# Side-chain swaps in an antibody Fv against a PemK-like protein

The target is a PemK-like protein from Methanoregulaceae: MKGKIVLLPFPFTDLTKAKLRPALIIFESTKDVIVSFISSKIPDTLLDTEILLAVTNKDFQLSGLKVDSVFKLDKIATILKELIIGEIGEVGSDLKKEINIKLNKIIQF

The starting Fv, with heavy (HC) and light (LC) chains each numbered sequentially, is: VH: QVQLVQSGAEVKKPGASVKVSCKAFGYTFTSHFMHWVRQAPGQGLEWVGWINPNSGSSRYAQKFQGRVTMTRDTSISTAYMELSRLRSDDTAVYYCARLEDKDYILYLDYWGQGTMVTVSS VL: DIQMTQSPSSVSASVGDRVTIACQASQSIFLLLNWYQQRPGKAPQLLIYKADTLYSGVPSRFSGSGSGTDFTLTINSLQPEDFATYYCQQFFFSKATFGGGTKLEIK

Every structure and binding outcome here comes from computational prediction rather than measurement.

## Step 1: HC Phe33

With isoleucine in place of HC Phe33, predicted binding weakens sharply. This CDR-H1 ring rests against target Glu87 and Ile88, and without it the Fv cannot be placed reliably. A flat ring probably covers that strand better than a branched side chain does, so phenylalanine stays.

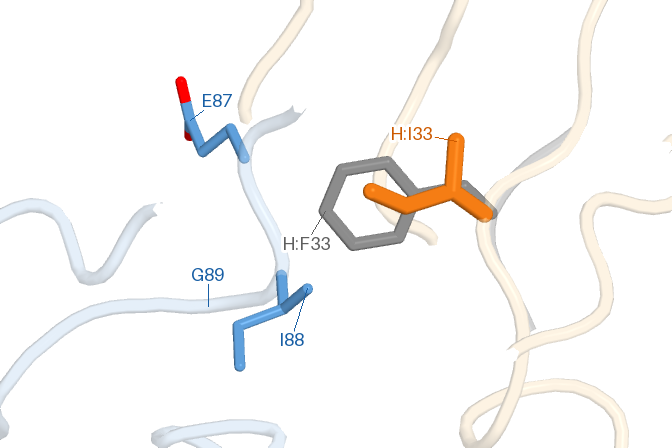
HC Phe33 (old, gray) and isoleucine (new, orange), with target Glu87, Ile88 and Gly89 in blue. Dashes in these pictures mark polar contacts in a single prediction; only those that persist from model to model count as bonds in the text.

## Step 2: HC Tyr104

As for leucine in place of HC Tyr104, the Fv ends up binding worse in the prediction. The CDR-H3 tyrosine contacts target Leu7, Leu20, Pro22, Lys66 and Ile88, and hydrogen-bonds to the Lys66 backbone. Leucine yields no trustworthy pose, plausibly because it is hydrophobic but lacks tyrosine's reach and hydroxyl.

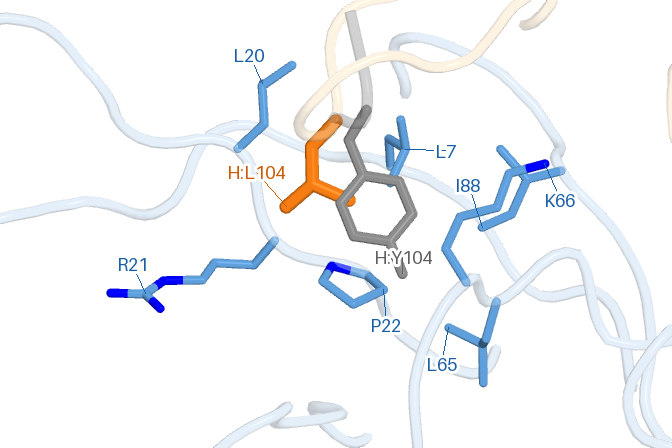
Leucine in place of HC Tyr104, with target Leu7, Leu20, Pro22, Lys66 and Ile88.

## Step 3: HC Asn54

Modelled binding with alanine in place of HC Asn54 is on par with the baseline, still the starting design. This CDR-H2 position goes from leaning on target Leu62 to grazing it, suggesting that the contact contributes little. Asparagine stays.

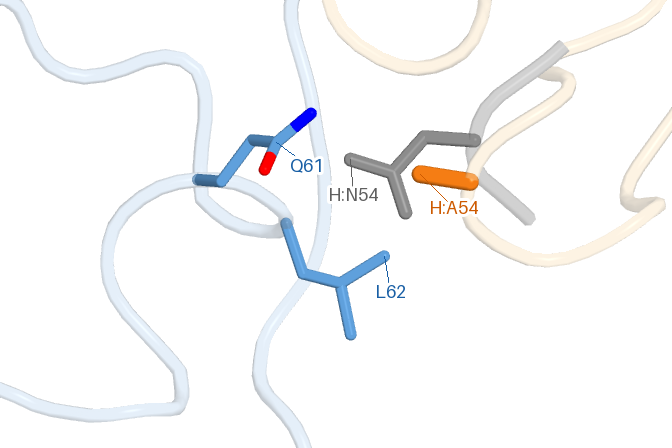
Alanine in place of HC Asn54, with target Gln61 and Leu62.

## Step 4: LC Phe93

Carrying asparagine in place of LC Phe93, the Fv improves in predicted binding and becomes the baseline. This CDR-L3 residue keeps its backbone hydrogen bond with target Ile84 but gives up the ring's contacts with target Lys81 and Glu82. A small polar amide may suit those charged helix residues better.

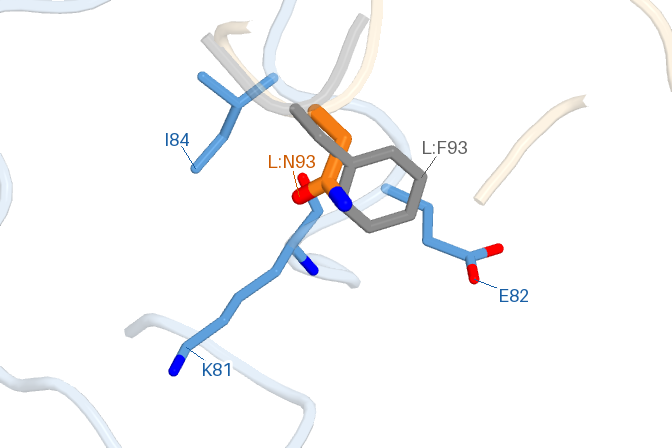
Asparagine in place of LC Phe93, with target Lys81, Glu82 and Ile84.

## Step 5: LC Phe92

With serine in place of LC Phe92, computed binding weakens. The CDR-L3 ring lies against target Leu83 and Ile85, whereas serine finds no lasting partner and the Fv sits differently. On this baseline, the hydrophobic contact seems to help set the pose.

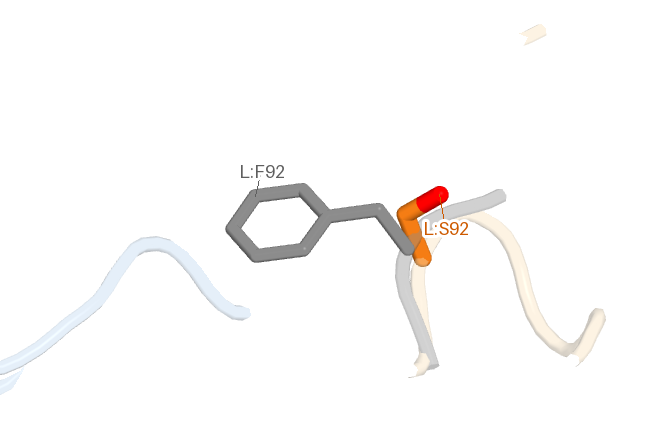
Serine in place of LC Phe92, with the old binder laid onto the new pose.

## Step 6: HC Thr30

As for arginine in place of HC Thr30, the Fv is expected to bind about as well as before. This CDR-H1 position's hydrogen bond to target Gln61 fades to a faint touch, while HC Asp101 gains a salt bridge and a backbone hydrogen bond to target Lys66. The changes may cancel, and threonine stays.

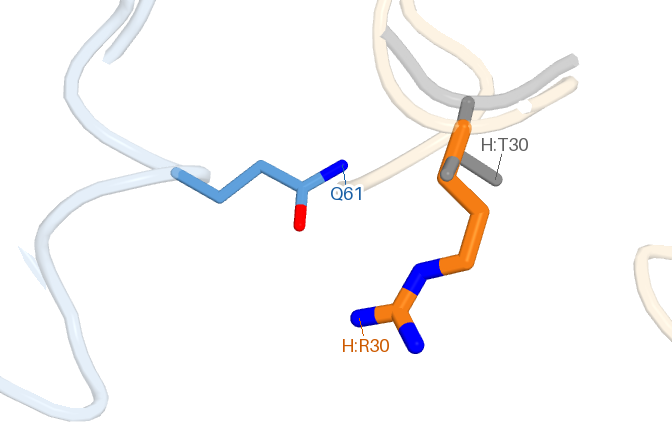
Arginine in place of HC Thr30, with target Gln61.

## Step 7: LC Phe92

Predicted binding with alanine in place of LC Phe92 is far worse than the baseline's. Contact with target Leu83 and Ile85 again disappears and the pose shifts, so a methyl group is apparently too small to substitute. The contacts don't explain why alanine fares worse than serine.

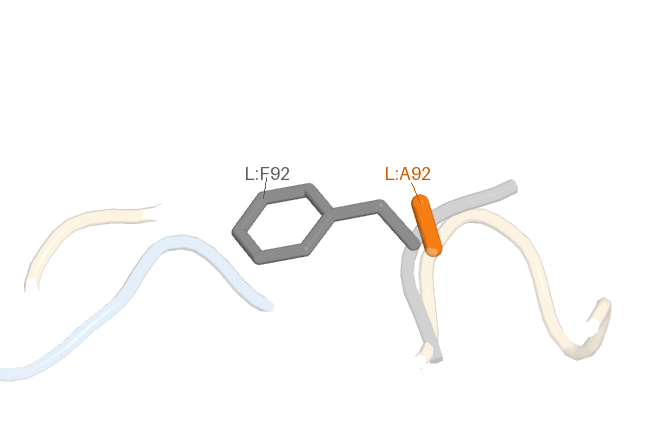
Alanine in place of LC Phe92, with the old binder laid onto the new pose.

## Step 8: HC Leu106

Carrying glutamate in place of HC Leu106, the Fv is impaired in modelled binding. This CDR-H3 position trades contact with target Leu7 for a salt bridge to target Lys66, in an altered pose. The ion pair probably cannot repay the lost hydrophobic contact and the cost of stripping water from a charge.

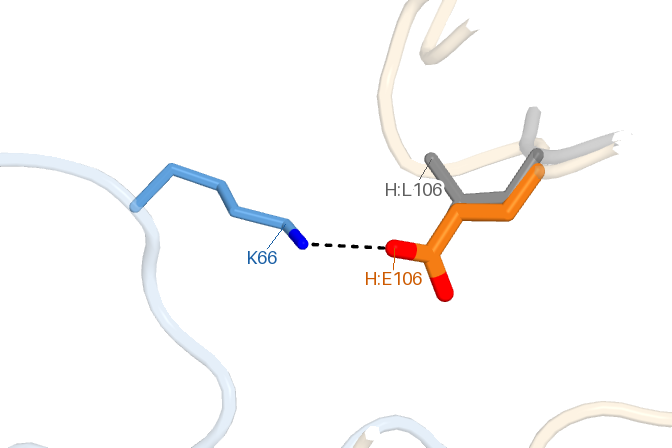
Glutamate in place of HC Leu106 near target Lys66, with the old binder laid onto the new pose.

## Step 9: LC Leu31

With aspartate in place of LC Leu31, predicted binding improves greatly, giving a new baseline. The CDR-L1 leucine only brushes target Leu15 and Thr16. Aspartate pairs backbone to backbone with target Thr16, rests against Lys17 and hydrogen-bonds to the Ala18 backbone. A short polar residue likely lets the two loops fit together.

Elsewhere, LC Phe30 exchanges target Leu15 for Pro11, and HC Asp101 gains a salt bridge and a backbone hydrogen bond to target Lys66.

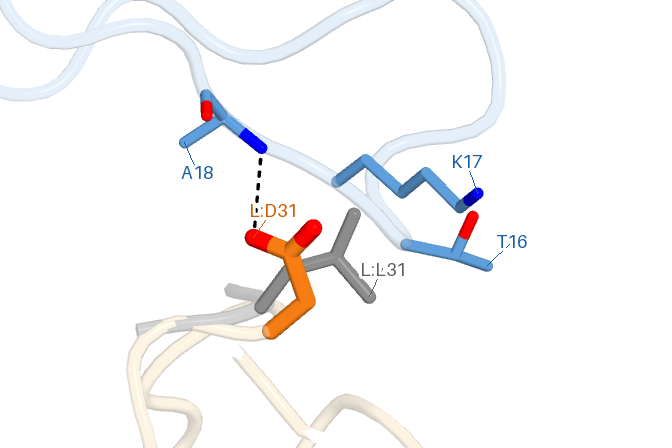
Aspartate in place of LC Leu31, with target Thr16, Lys17 and Ala18.

## Step 10: LC Phe30 and Asp31

As for tyrosine in place of LC Phe30 plus serine in place of LC Asp31, predicted binding ends up worse. Tyrosine keeps target Pro9 and Ala18 but exchanges Pro11 and Lys17 for Leu15, while serine holds none of aspartate's contacts. Hydrogen bonds from LC Lys50 to target Ala18 and from LC Asn93 to target Glu82 also go. Losing aspartate is a plausible cause, but neither swap is isolated.

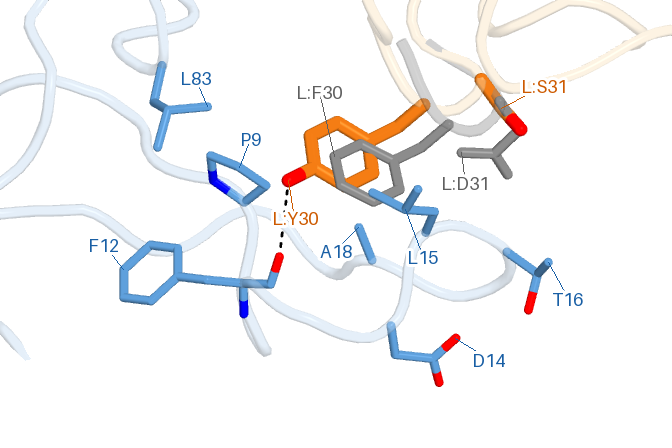
Tyrosine in place of LC Phe30 and serine in place of LC Asp31, with target Pro9, Leu15, Thr16 and Ala18.

## Step 11: HC Phe33 and Tyr104

Computed binding with isoleucine in place of HC Phe33 and asparagine in place of HC Tyr104 is worse than the baseline's. Isoleucine keeps target Ile88 but loses Glu87. Asparagine reaches only target Leu7 and Leu20, hydrogen-bonding to the latter's backbone, and HC Asp101 loses its bonds to target Lys66. Both smaller side chains cover less surface, which may explain the decline, though their shares cannot be separated.

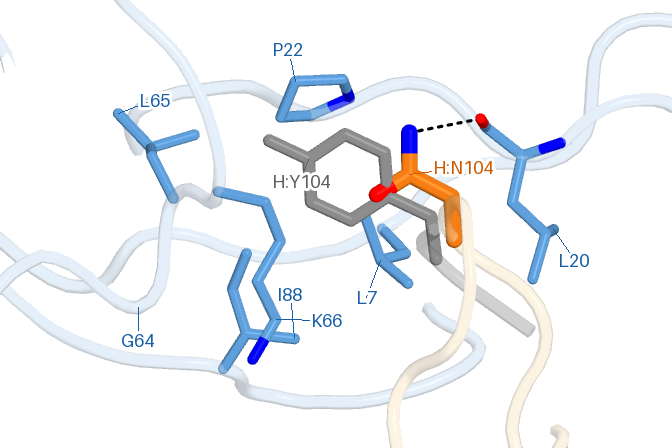
Asparagine in place of HC Tyr104, with target Leu7, Leu20, Pro22 and Lys66.

## Step 12: HC Arg59

Carrying valine in place of HC Arg59, the Fv is essentially unchanged in predicted binding. The CDR-H2 arginine touches target Met1 and forms a salt bridge with target Glu87, while valine makes no persistent contact. That bridge seems to bring little net benefit, though arginine stays.

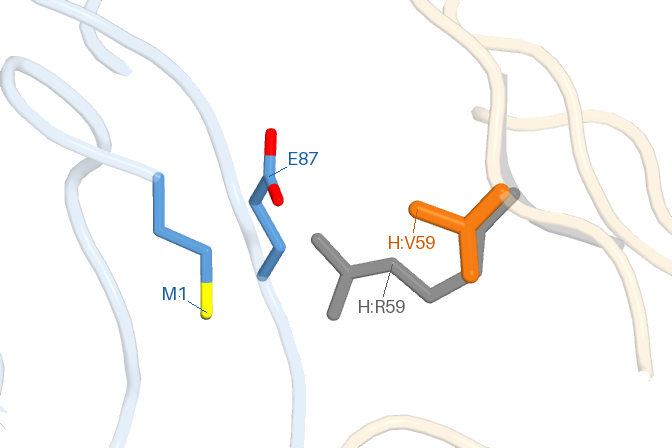
Valine in place of HC Arg59, with target Met1 and Glu87.

## Step 13: HC Ser31

With arginine in place of HC Ser31, modelled binding holds steady. The longer CDR-H1 side chain lies against target Gln61, which serine hardly reaches. Restraining a flexible arginine may cost about what the contact earns, and serine stays.

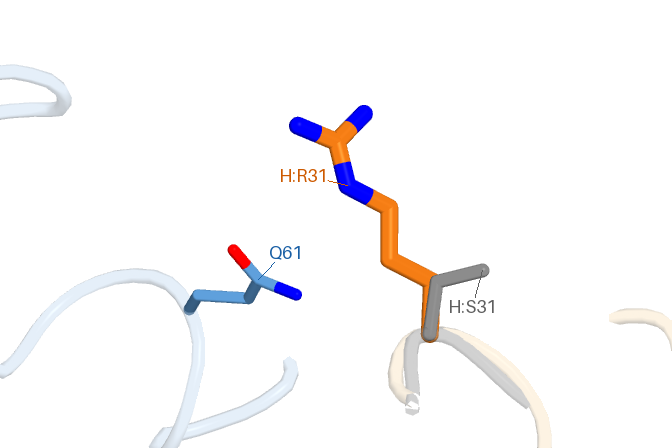
Arginine in place of HC Ser31, with target Gln61.

## Step 14: LC Ser94

As for alanine in place of LC Ser94, the Fv is predicted to bind much as before. Either residue at this CDR-L3 position makes a main-chain hydrogen bond with target Ile84, which presumably needs no particular side chain. The baseline keeps serine.

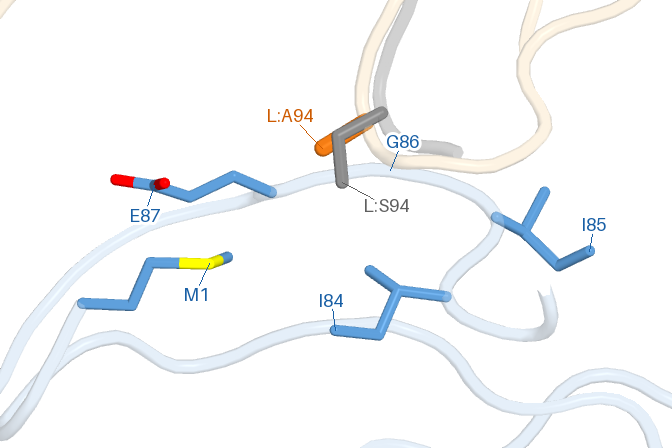
Alanine in place of LC Ser94, with target Ile84, Ile85 and Glu87.

## Step 15: HC Asn54

Expected binding with leucine in place of HC Asn54 is level with the baseline's. Leucine keeps the contact with target Leu62 and adds Gln61, but extra hydrophobic surface against this helix appears to buy little. The swap is not kept.

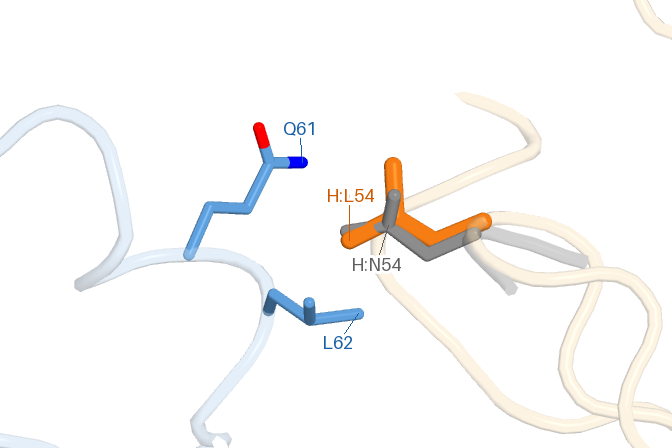
Leucine in place of HC Asn54, with target Gln61 and Leu62.

## Step 16: HC Asp101 and LC Phe92

Carrying asparagine in place of HC Asp101 and serine in place of LC Phe92, the Fv improves in predicted binding and becomes the baseline. In CDR-H3, asparagine loses the salt bridge to target Lys66 but keeps the other contacts there. It adds a hydrogen bond to the target Gly64 backbone, plausibly because an amide can donate where a carboxylate cannot.

Serine only skims target Glu82, Ile84 and Ile85, where the ring pressed on Leu83 and Ile85. LC Ser94 moves its backbone bond from target Ile84 to Ile85, LC Asn93 leaves target Glu82 for Lys81, and HC Asn54 gains a hydrogen bond to target Gln61. Serine alone hurts in step 5, but the baseline has since changed, so neither swap can take sole credit.

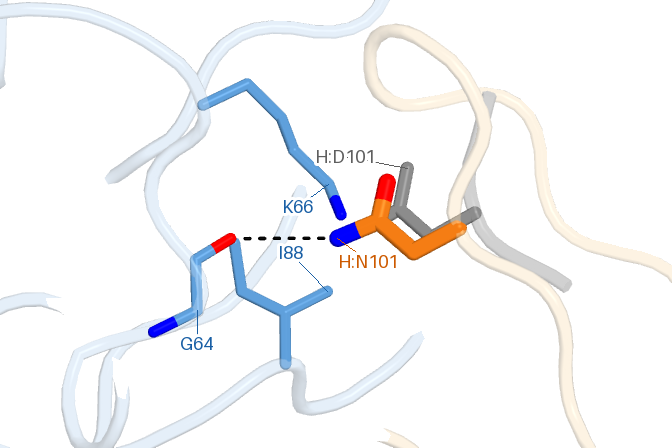
Asparagine in place of HC Asp101, with target Gly64, Lys66 and Ile88.

## Step 17: LC Ser94

With lysine in place of LC Ser94, computed binding holds steady. The backbone bond with target Ile85 persists. Lysine replaces a hydrogen bond to the target Glu87 backbone with a salt bridge, and lies along target Met1, Ile84 and Glu87. As with alanine, the main chain seems to be what matters, and serine stays.

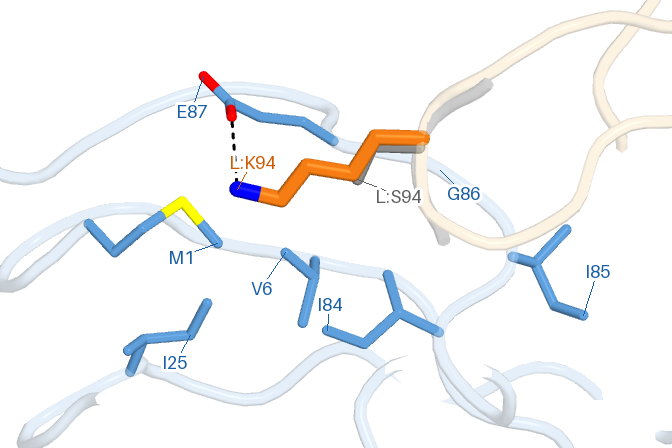
Lysine in place of LC Ser94, with target Met1, Ile84, Ile85 and Glu87.

## Step 18: HC Asn54

As for leucine in place of HC Asn54 on the newer baseline, predicted binding ends up about the same. Leucine keeps target Leu62 and turns the hydrogen bond to target Gln61 into a simple contact, apparently an even trade. Asparagine stays.

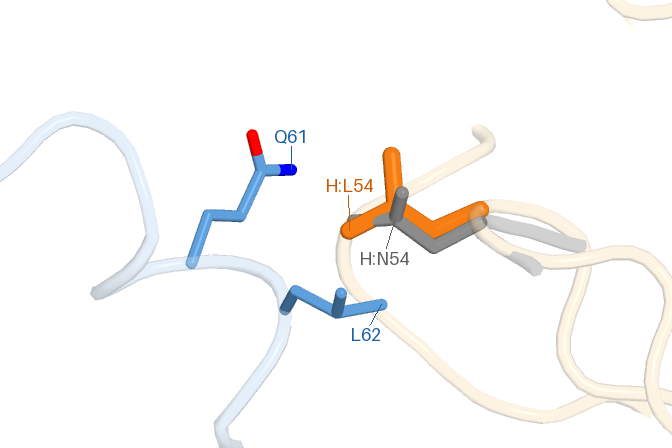
Leucine in place of HC Asn54, with target Gln61 and Leu62.

## The overall best and what the target wants

The step 16 design is the best, with far better predicted binding than the start. It carries HC Asn101 with LC Asp31, Ser92 and Asn93: VH: QVQLVQSGAEVKKPGASVKVSCKAFGYTFTSHFMHWVRQAPGQGLEWVGWINPNSGSSRYAQKFQGRVTMTRDTSISTAYMELSRLRSDDTAVYYCARLENKDYILYLDYWGQGTMVTVSS VL: DIQMTQSPSSVSASVGDRVTIACQASQSIFDLLNWYQQRPGKAPQLLIYKADTLYSGVPSRFSGSGSGTDFTLTINSLQPEDFATYYCQQFSNSKATFGGGTKLEIK

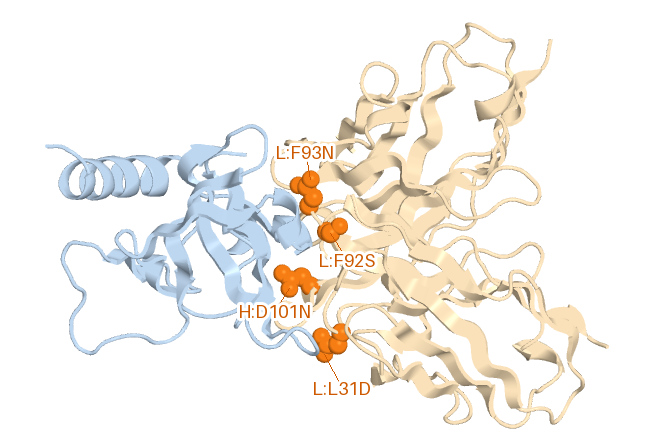
The final complex, with the target pale blue, the binder pale orange and side chains that differ from the start as orange spheres.

The predictions favor an aromatic and hydrophobic center: HC Tyr104 among target Leu7, Leu20, Pro22 and Ile88, HC Phe33 over target Glu87 and Ile88, and HC Leu106 against target Leu7. Around it they favor short polar residues that hydrogen-bond to the target's backbone, above all LC Asp31 at target Thr16 to Ala18, along with LC Asn93 at target Ile84. HC Asn101, by target Gly64 and Lys66, is favored in combination with LC Ser92.

They argue against shrinking the central rings, placing an acid at HC 106, or removing the LC Phe92 ring without accompanying changes. The swaps at HC 30, 31, 54 and 59 and LC 94 make little difference, and an added salt bridge is no guarantee of better predicted binding.